The target is a DUF3842 family protein from Clostridia. Its site combines a glycine-rich loop with neighbouring helices and loops that carry hydrophobic side chains and several lysines.

Target sequence: MKDKKLIVVIDAQGGGLGKALVEKLKGKISDAGILALGTNAVATSAMKKAGADQYATGENAIIFNAGRADIIVGGIGIISANSMMGEITPKIAETVSSSSAMKVLIPVGKCNICIPGTEKYSLQELIDMAVKNITDFLNKSEGCDLL

The starting design is a helical minibinder of 77 residues: SEILRKADEADTSESRARFAEELYAYGAKQPRGGRLLQLYALDLMPGADYFRDETLDDAGFKRFFDRYARHIREVLA

In silico complex, binder last:
Amino acid sequence: MKDKKLIVVIDAQGGGLGKALVEKLKGKISDAGILALGTNAVATSAMKKAGADQYATGENAIIFNAGRADIIVGGIGIISANSMMGEITPKIAETVSSSSAMKVLIPVGKCNICIPGTEKYSLQELIDMAVKNITDFLNKSEGCDLL
Amino acid sequence: SEILRKADEADTSESRARFAEELYAYGAKQPRGGRLLQLYALDLMPGADYFRDETLDDAGFKRFFDRYARHIREVLA
């Protein structure tokens, strides 16, 4: 019987943040699968090359697979309709935000969202904090509902 | 500004990829908009690899890069 967790990484545009996340996660985890979902082929390729175990491209792939995740990680724009130059469709944002997965969302991007208290951290620090949150979650023997 | 001039001077796939590394370092030093510039730099690095490895179309990477040049100008405006 397999109880392996699934981490879904979602990105758009050039896939650079998703690539950085996949690279760091691969170096830190051994018992979870990484499914990379890109809105376009460039983003998906970046995350595939970073070592994602599985990958797919497109709105329907994201909508279909987001419900399978234990953890969804990406820029906060993945829950913001029409973000990332329209690549995050309203359906993507709705599906991701409505998922029961733990959402680990990095507060970066041009999406008119201010999260007070996060301004003092560099992009690298935010990425490292996201990876730590994920590894801490995976090391617990039980999941928690996140509100 | 100097970073915008360097963006305009980047005219090959290799110089555009090198520009992305410079943009990342530049963003690390900016008190405002720096994280967004670093995010754009992170996009340009795998973009250069994609167009080199998946297509053979240097013009495709130039179009990709030019979108980010516009985004960078908006941050610095």

The binder meets the site mainly through helix 3, with help from helix 4. Each candidate is made from the best design so far, the incumbent, and compared with it. All structures and outcomes here come from computation, not from measured affinities.

## Candidate 1

What does D53->W do in helix 3?

Prediction: Binding is expected to weaken. Binder D53 forms a salt bridge with target K49, which a bulky, neutral tryptophan cannot replace. That may explain the drop, but the candidate has no reliable pose to inspect. The starting design stays.

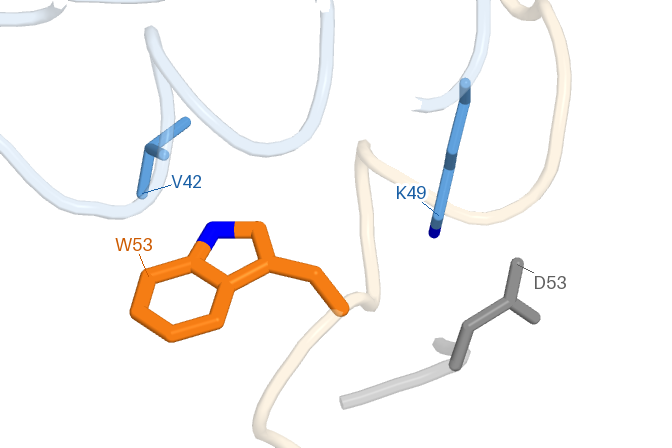
D53->W near target V42 and K49, with the old side chain gray, the new one orange and target residues blue. These views use one predicted model apiece and draw its polar contacts as dashes; a bond that most other predictions lack is treated as absent in the text.

## Candidate 2

How does Y24->N in helix 2 fare with L39->K and L42->N in helix 3?

Prediction: Computed affinity falls sharply. In the incumbent, Y24 grazes target Q124, L39 rests against target L17 and V108, and L42 covers target G16. Polar replacements may suit this nonpolar surface poorly, though their placement is uncertain. The changes are dropped.

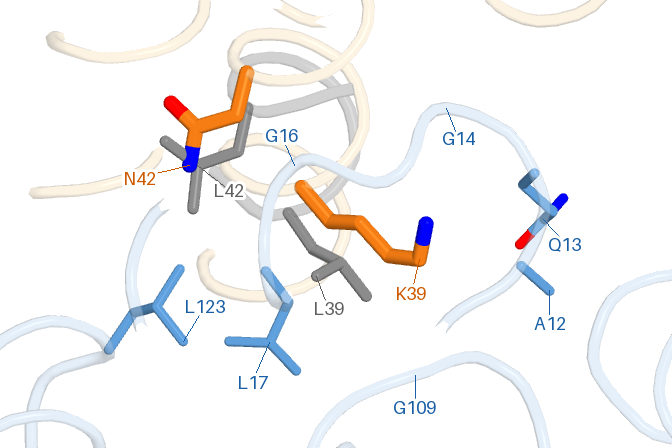
L42->N and L39->K overlaid on the earlier pose, near target G16, L17 and L123.

## Candidate 3

What about R35->V and L39->F in helix 3, with F64->Q in helix 4?

Prediction: The trio is predicted to destabilize the complex greatly. Binder R35 hydrogen-bonds to the backbone of target T118 and lies along target S122, L123 and L126, a reach valine lacks. The other changes enlarge binder L39 and remove a ring from target G14 and V42. No dependable pose emerges, and the incumbent stands.

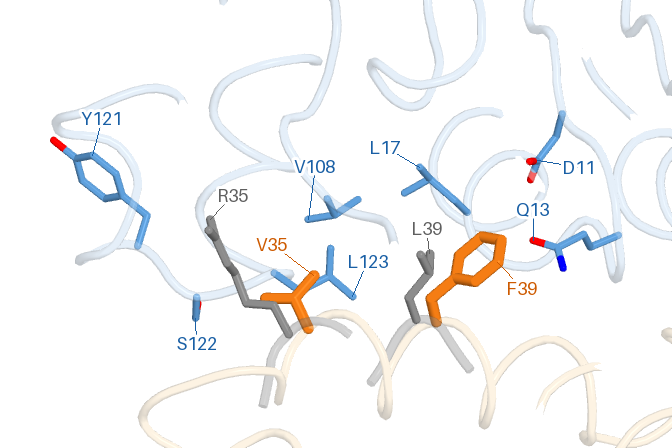
R35->V and L39->F overlaid on the earlier pose, near target L17, V108, S122 and L123.

## Candidate 4

What follows from D43->L in helix 3, plus F64->I and Y68->T in helix 4?

Prediction: Computed binding goes far down. Binder D43 hydrogen-bonds to the backbone of target G14, G15 and G16, which a leucine side chain cannot do. The binder also gives up the rings of F64 and Y68, the latter just brushing target Q13 and G14. The candidate cannot be placed reliably and is discarded.

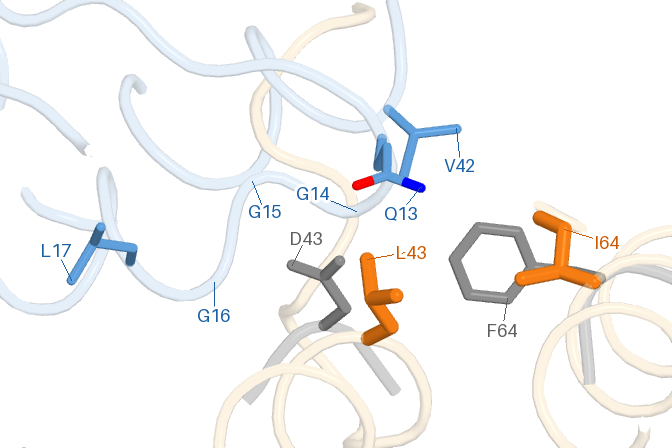
D43->L and F64->I overlaid on the earlier pose, near target G14, G15, G16 and V42.

## Candidate 5

How do L42->F and F51->Y in helix 3 combine with G60->A in helix 4?

Prediction: Computed affinity rises greatly. Binder F42 keeps the leucine's contact with target G16 and extends to target A20 and L123. Binder Y51 settles against target V42, where phenylalanine had no steady partner, while position 60 stays out of contact.

Some interactions elsewhere disappear, including the bridge from binder D53 to target K49, so that bridge seems dispensable here. Added packing may explain the gain, but no change is isolated. All three enter the new incumbent.

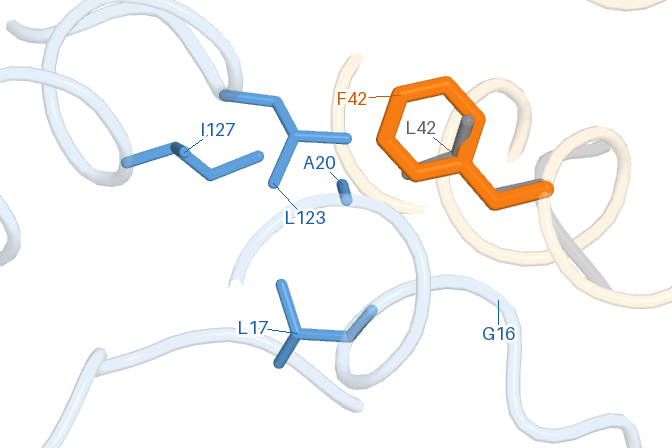
L42->F beside target G16, A20 and L123.

## Candidate 6

What does P46->A do in helix 3?

Prediction: It is predicted to strengthen binding. The proline sits against target A46, whereas the alanine only skims that residue and target G14 and G16. Nearby, binder D49 gains a salt bridge to target K19 and a backbone hydrogen bond to target K49. A small, helix-friendly residue may let this stretch seat better. The change is carried forward.

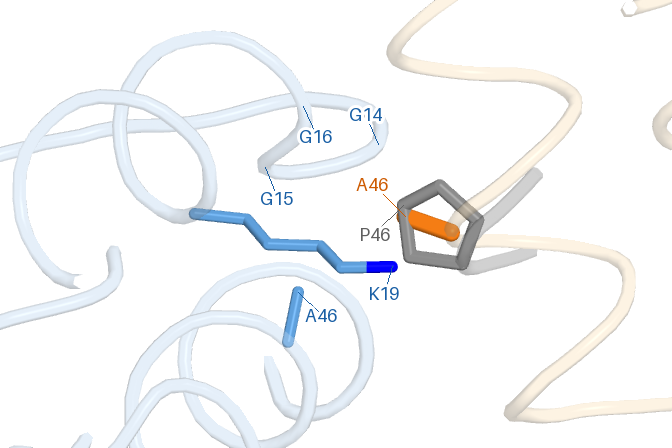
P46->A beside target G14, G16, K19 and A46.

## Candidate 7

Where does K29->R in helix 2 lead, together with L39->S and F42->L in helix 3?

Prediction: Computed affinity is about unchanged. Binder position 29 has no steady contact either way. Serine loses the packing against target L17 and only grazes V108 and L123, while binder L42 retains just target G16. New hydrogen bonds from binder R35 and Q38 to the target backbone may compensate. The incumbent stays.

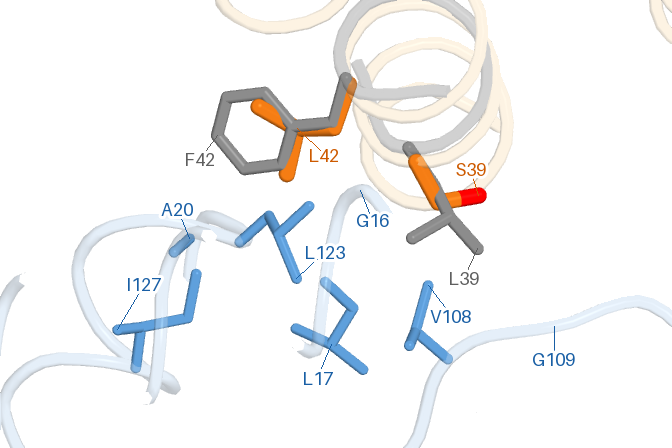
F42->L and L39->S beside target G16, L17, V108 and L123.

## Candidate 8

What happens with D49->N in helix 3, and F64->Q and Y68->W in helix 4?

Prediction: Modelled affinity decreases steeply. Asparagine removes the charge that pairs with target K19, glutamine replaces the ring on target G14, and tryptophan adds bulk beside target Q13. Without a trustworthy pose, the cause remains open. None is kept.

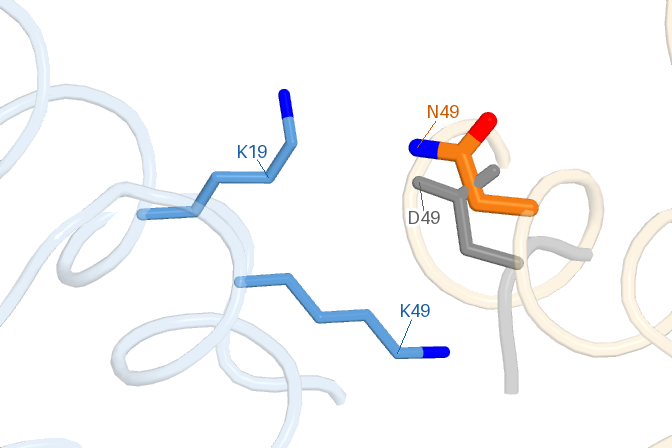
D49->N beside target K19 and K49.

## Candidate 9

How about R35->E and L36->F in helix 3, with F64->Y in helix 4?

Prediction: These are predicted to weaken binding greatly. Binder E35 still touches target V108 but loses arginine's contacts with target T118, S122, L123 and L126. Binder F36 reaches target K110 as well as G109, while Y64 sits more loosely on target G14. Losing arginine's reach is a plausible cause, and the incumbent holds.

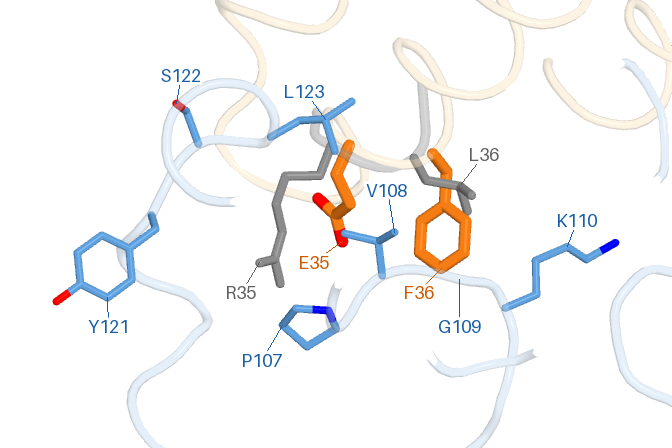
R35->E and L36->F beside target V108, G109, K110 and L123.

## Candidate 10

What do L39->I, A46->L and Y50->F do along helix 3?

Prediction: Computed binding goes down sharply. Isoleucine trades target L17 for L123, and phenylalanine keeps tyrosine's contacts with target A41, V42 and S45. Binder L46 now presses on target G16 and K19, while binder D49 loses its links to target K19 and K49. The larger residue may crowd out those polar interactions. The candidate is set aside.

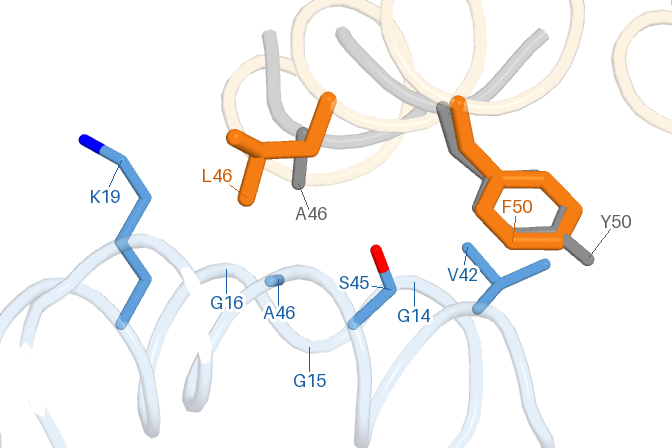
Y50->F and A46->L beside target G16, K19, V42 and S45.

## Candidate 11

What comes of L36->F, Y40->R and Y51->H, all in helix 3?

Prediction: The set is predicted to destabilize the complex severely. In the incumbent, L36 contacts target G109, Y40 grazes target K110, and Y51 leans on target V42. Arginine near a lysine could be repelled, and histidine could pack less well, but the pose is too uncertain to tell. Nothing carries forward.

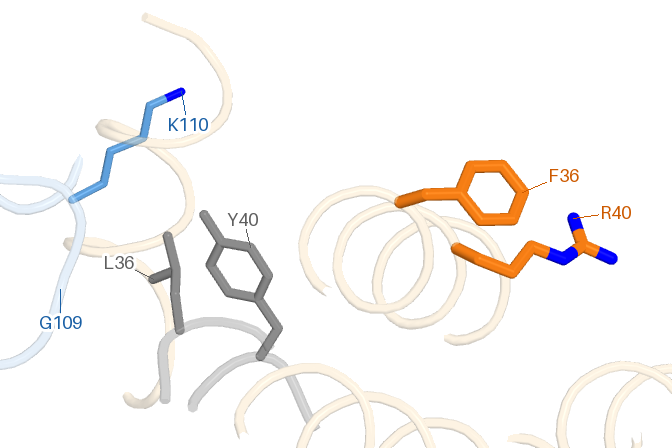
L36->F and Y40->R overlaid on the earlier pose, near target G109 and K110.

## Candidate 12

How does helix 3 respond to L39->F, Y40->F and Y51->D?

Prediction: Modelled affinity falls a long way. Binder F39 preserves the contacts with target L17 and V108, but F40 loses a light touch on target K110 and D51 leaves target V42. Aspartate is a poor partner for valine, which may outweigh contacts gained elsewhere. The incumbent remains.

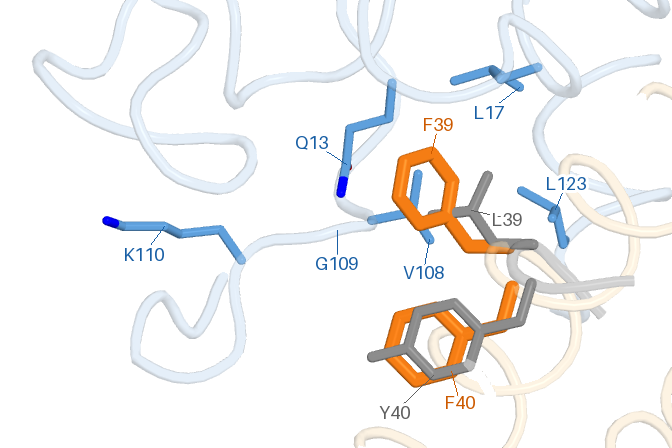
L39->F and Y40->F beside target L17, V108 and K110.

## Candidate 13

What if Y51->R and E54->F in helix 3 accompany Y68->F in helix 4?

Prediction: Expected affinity decreases greatly. Binder R51 gives up the packing on target V42. Binder E54 hydrogen-bonds to target S45 and pairs with target K49, whereas phenylalanine merely brushes that serine. Closer contact between binder F68 and target Q13 apparently cannot make up the difference, and the changes are dropped.

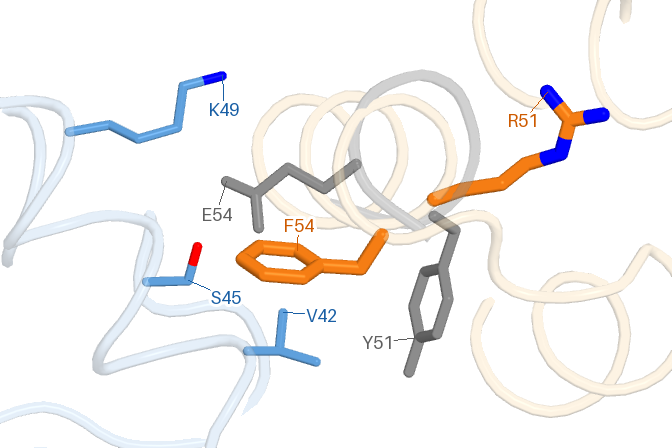
E54->F and Y51->R beside target V42, S45 and K49.

## Candidate 14

How do L39->A and E54->I in helix 3 fare with Y68->E in helix 4?

Prediction: They are predicted to weaken binding substantially. Alanine only skims target V108 and L123, isoleucine loses the polar links to target S45 and K49, and binder E68 has no steady contact. Since Candidate 7 tolerates a small residue at binder position 39, the other changes look more suspect. The incumbent stands.

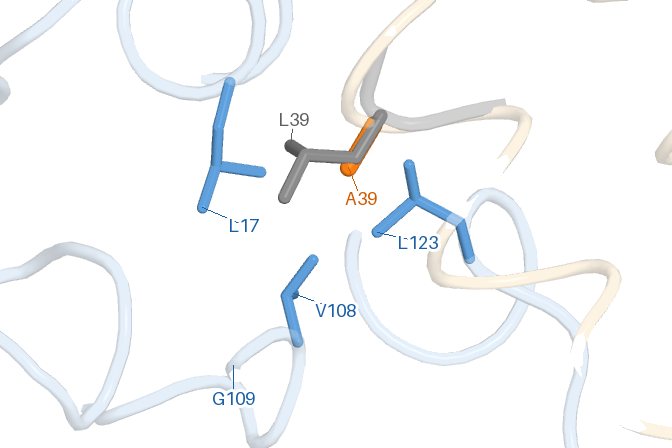
L39->A beside target L17, V108 and L123.

## Candidate 15

What does D43->K do in helix 3?

Prediction: Computed binding goes down steeply. The binder's aspartate hydrogen-bonds to target G14, G15 and G16, and the exposed backbone NH groups of such glycine loops suit a carboxylate. A long, positive lysine probably cannot fill that role, and no reliable pose is found. Aspartate stays.

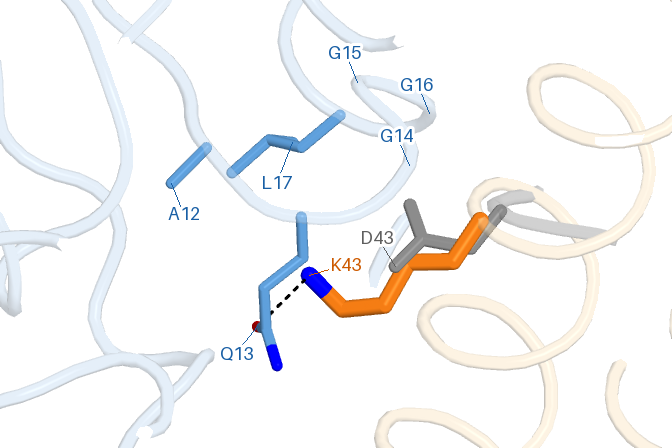
D43->K beside target G14, G15 and G16.

## Candidate 16

What about L39->S by itself in helix 3?

Prediction: Modelled affinity holds roughly steady. Leucine's packing on target L17 and V108 gives way to faint contact with target V108 and L123. That packing seems to contribute less than its appearance suggests, and the extra hydrogen bonds of Candidate 7 are apparently not needed to offset it. The incumbent keeps L39.

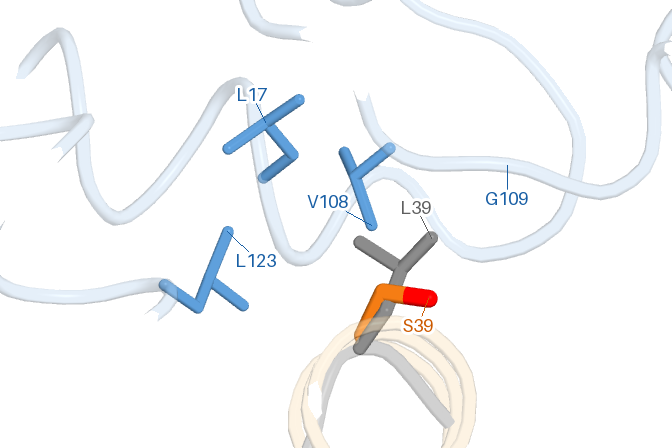
L39->S beside target L17, V108 and L123.

## Candidate 17

What follows from F42->L in helix 3, with A60->G and E74->R in helix 4?

Prediction: The combination is predicted to stabilize the complex. Binder L42 keeps target G16 but lets go of A20 and L123, position 60 remains out of contact, and R74 loses glutamate's salt bridge to target K110. Elsewhere, binder D53 regains target K49 and binder F64 regains target V42.

Contacts at the changed positions do not explain the gain. This becomes the incumbent, and because it reverses two changes from Candidate 5, F51->Y looks the likeliest source of that earlier advance.

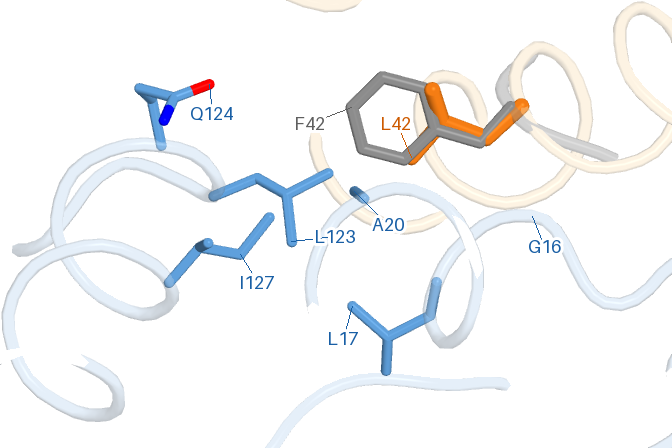
F42->L beside target G16, A20 and L123.

## Candidate 18

What do R35->M, D43->V and Y51->V do in helix 3?

Prediction: Computed affinity falls heavily. Methionine and valine cannot reproduce the hydrogen bonds from binder R35 to target T118 and Y121, or from binder D43 to the glycine loop. The ring against target V42 goes too. Any of these losses could matter, and there is no dependable pose. The incumbent holds.

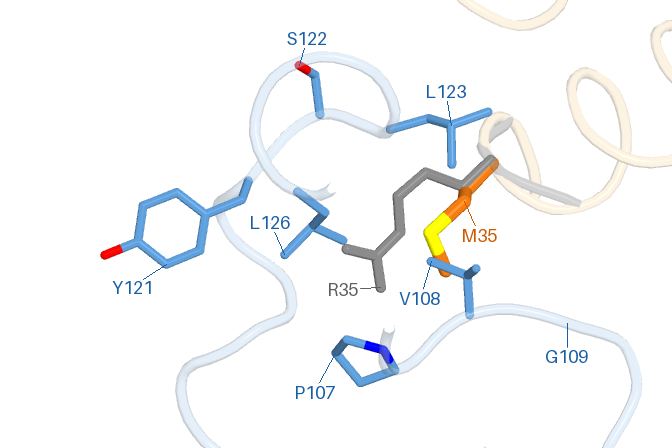
R35->M overlaid on the earlier pose, near target V108, Y121, S122 and L123.

## Candidate 19

How do A46->F, Y51->K and E54->D play out in helix 3?

Prediction: Binding is expected to weaken greatly. Binder F46 only grazes target G16, K19 and A46. Lysine loses the contact with target V42, and the shorter aspartate no longer pairs with target K49. The binder shifts, possibly to accommodate the new ring, and its D43 loses hydrogen bonds to target G14 and G15. The changes are discarded.

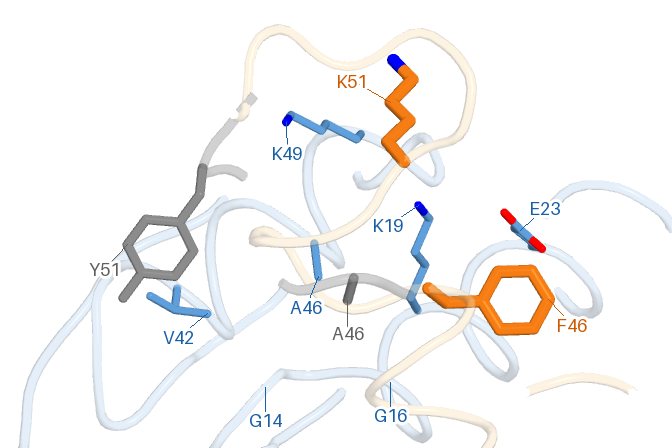
A46->F and Y51->K beside target G16, K19, V42 and A46.

## The design and its site

The best design overall is Candidate 17: SEILRKADEADTSESRARFAEELYAYGAKQPRGGRLLQLYALDLMAGADYYRDETLDDAGFKRFFDRYARHIRRVLA

It differs from the start by P46->A, F51->Y and E74->R. Its predicted binding is far stronger, and its interface is modelled with confidence.

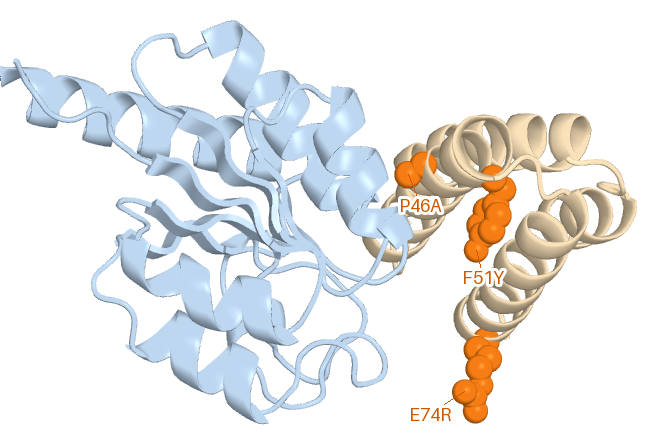
The whole final complex, with the target pale blue, the binder pale orange and side chains that differ from the start as orange spheres.

The predictions favor a helix that holds on to the target's backbone. The clearest case is binder D43, a short acidic side chain at the glycine loop, where every candidate carrying a replacement fares far worse. Binder R35 appears to supply a second anchor through its length and hydrogen bonds, though it is only ever changed alongside other residues.

They also favor aromatic binder residues Y50, Y51 and F64 around target V42, a small alanine at binder position 46, and acidic binder residues D49, D53 and E54 facing target K19 and K49. Binder leucines 36, 39 and 42 add packing, although 39 tolerates serine and 42 need not be aromatic.

On these predictions, avoid lysine at binder position 43 and tryptophan at 53. Combined changes also argue, less directly, against bulk at 46, replacing the arginine at 35 or the glutamate at 54, and putting a charge at 51.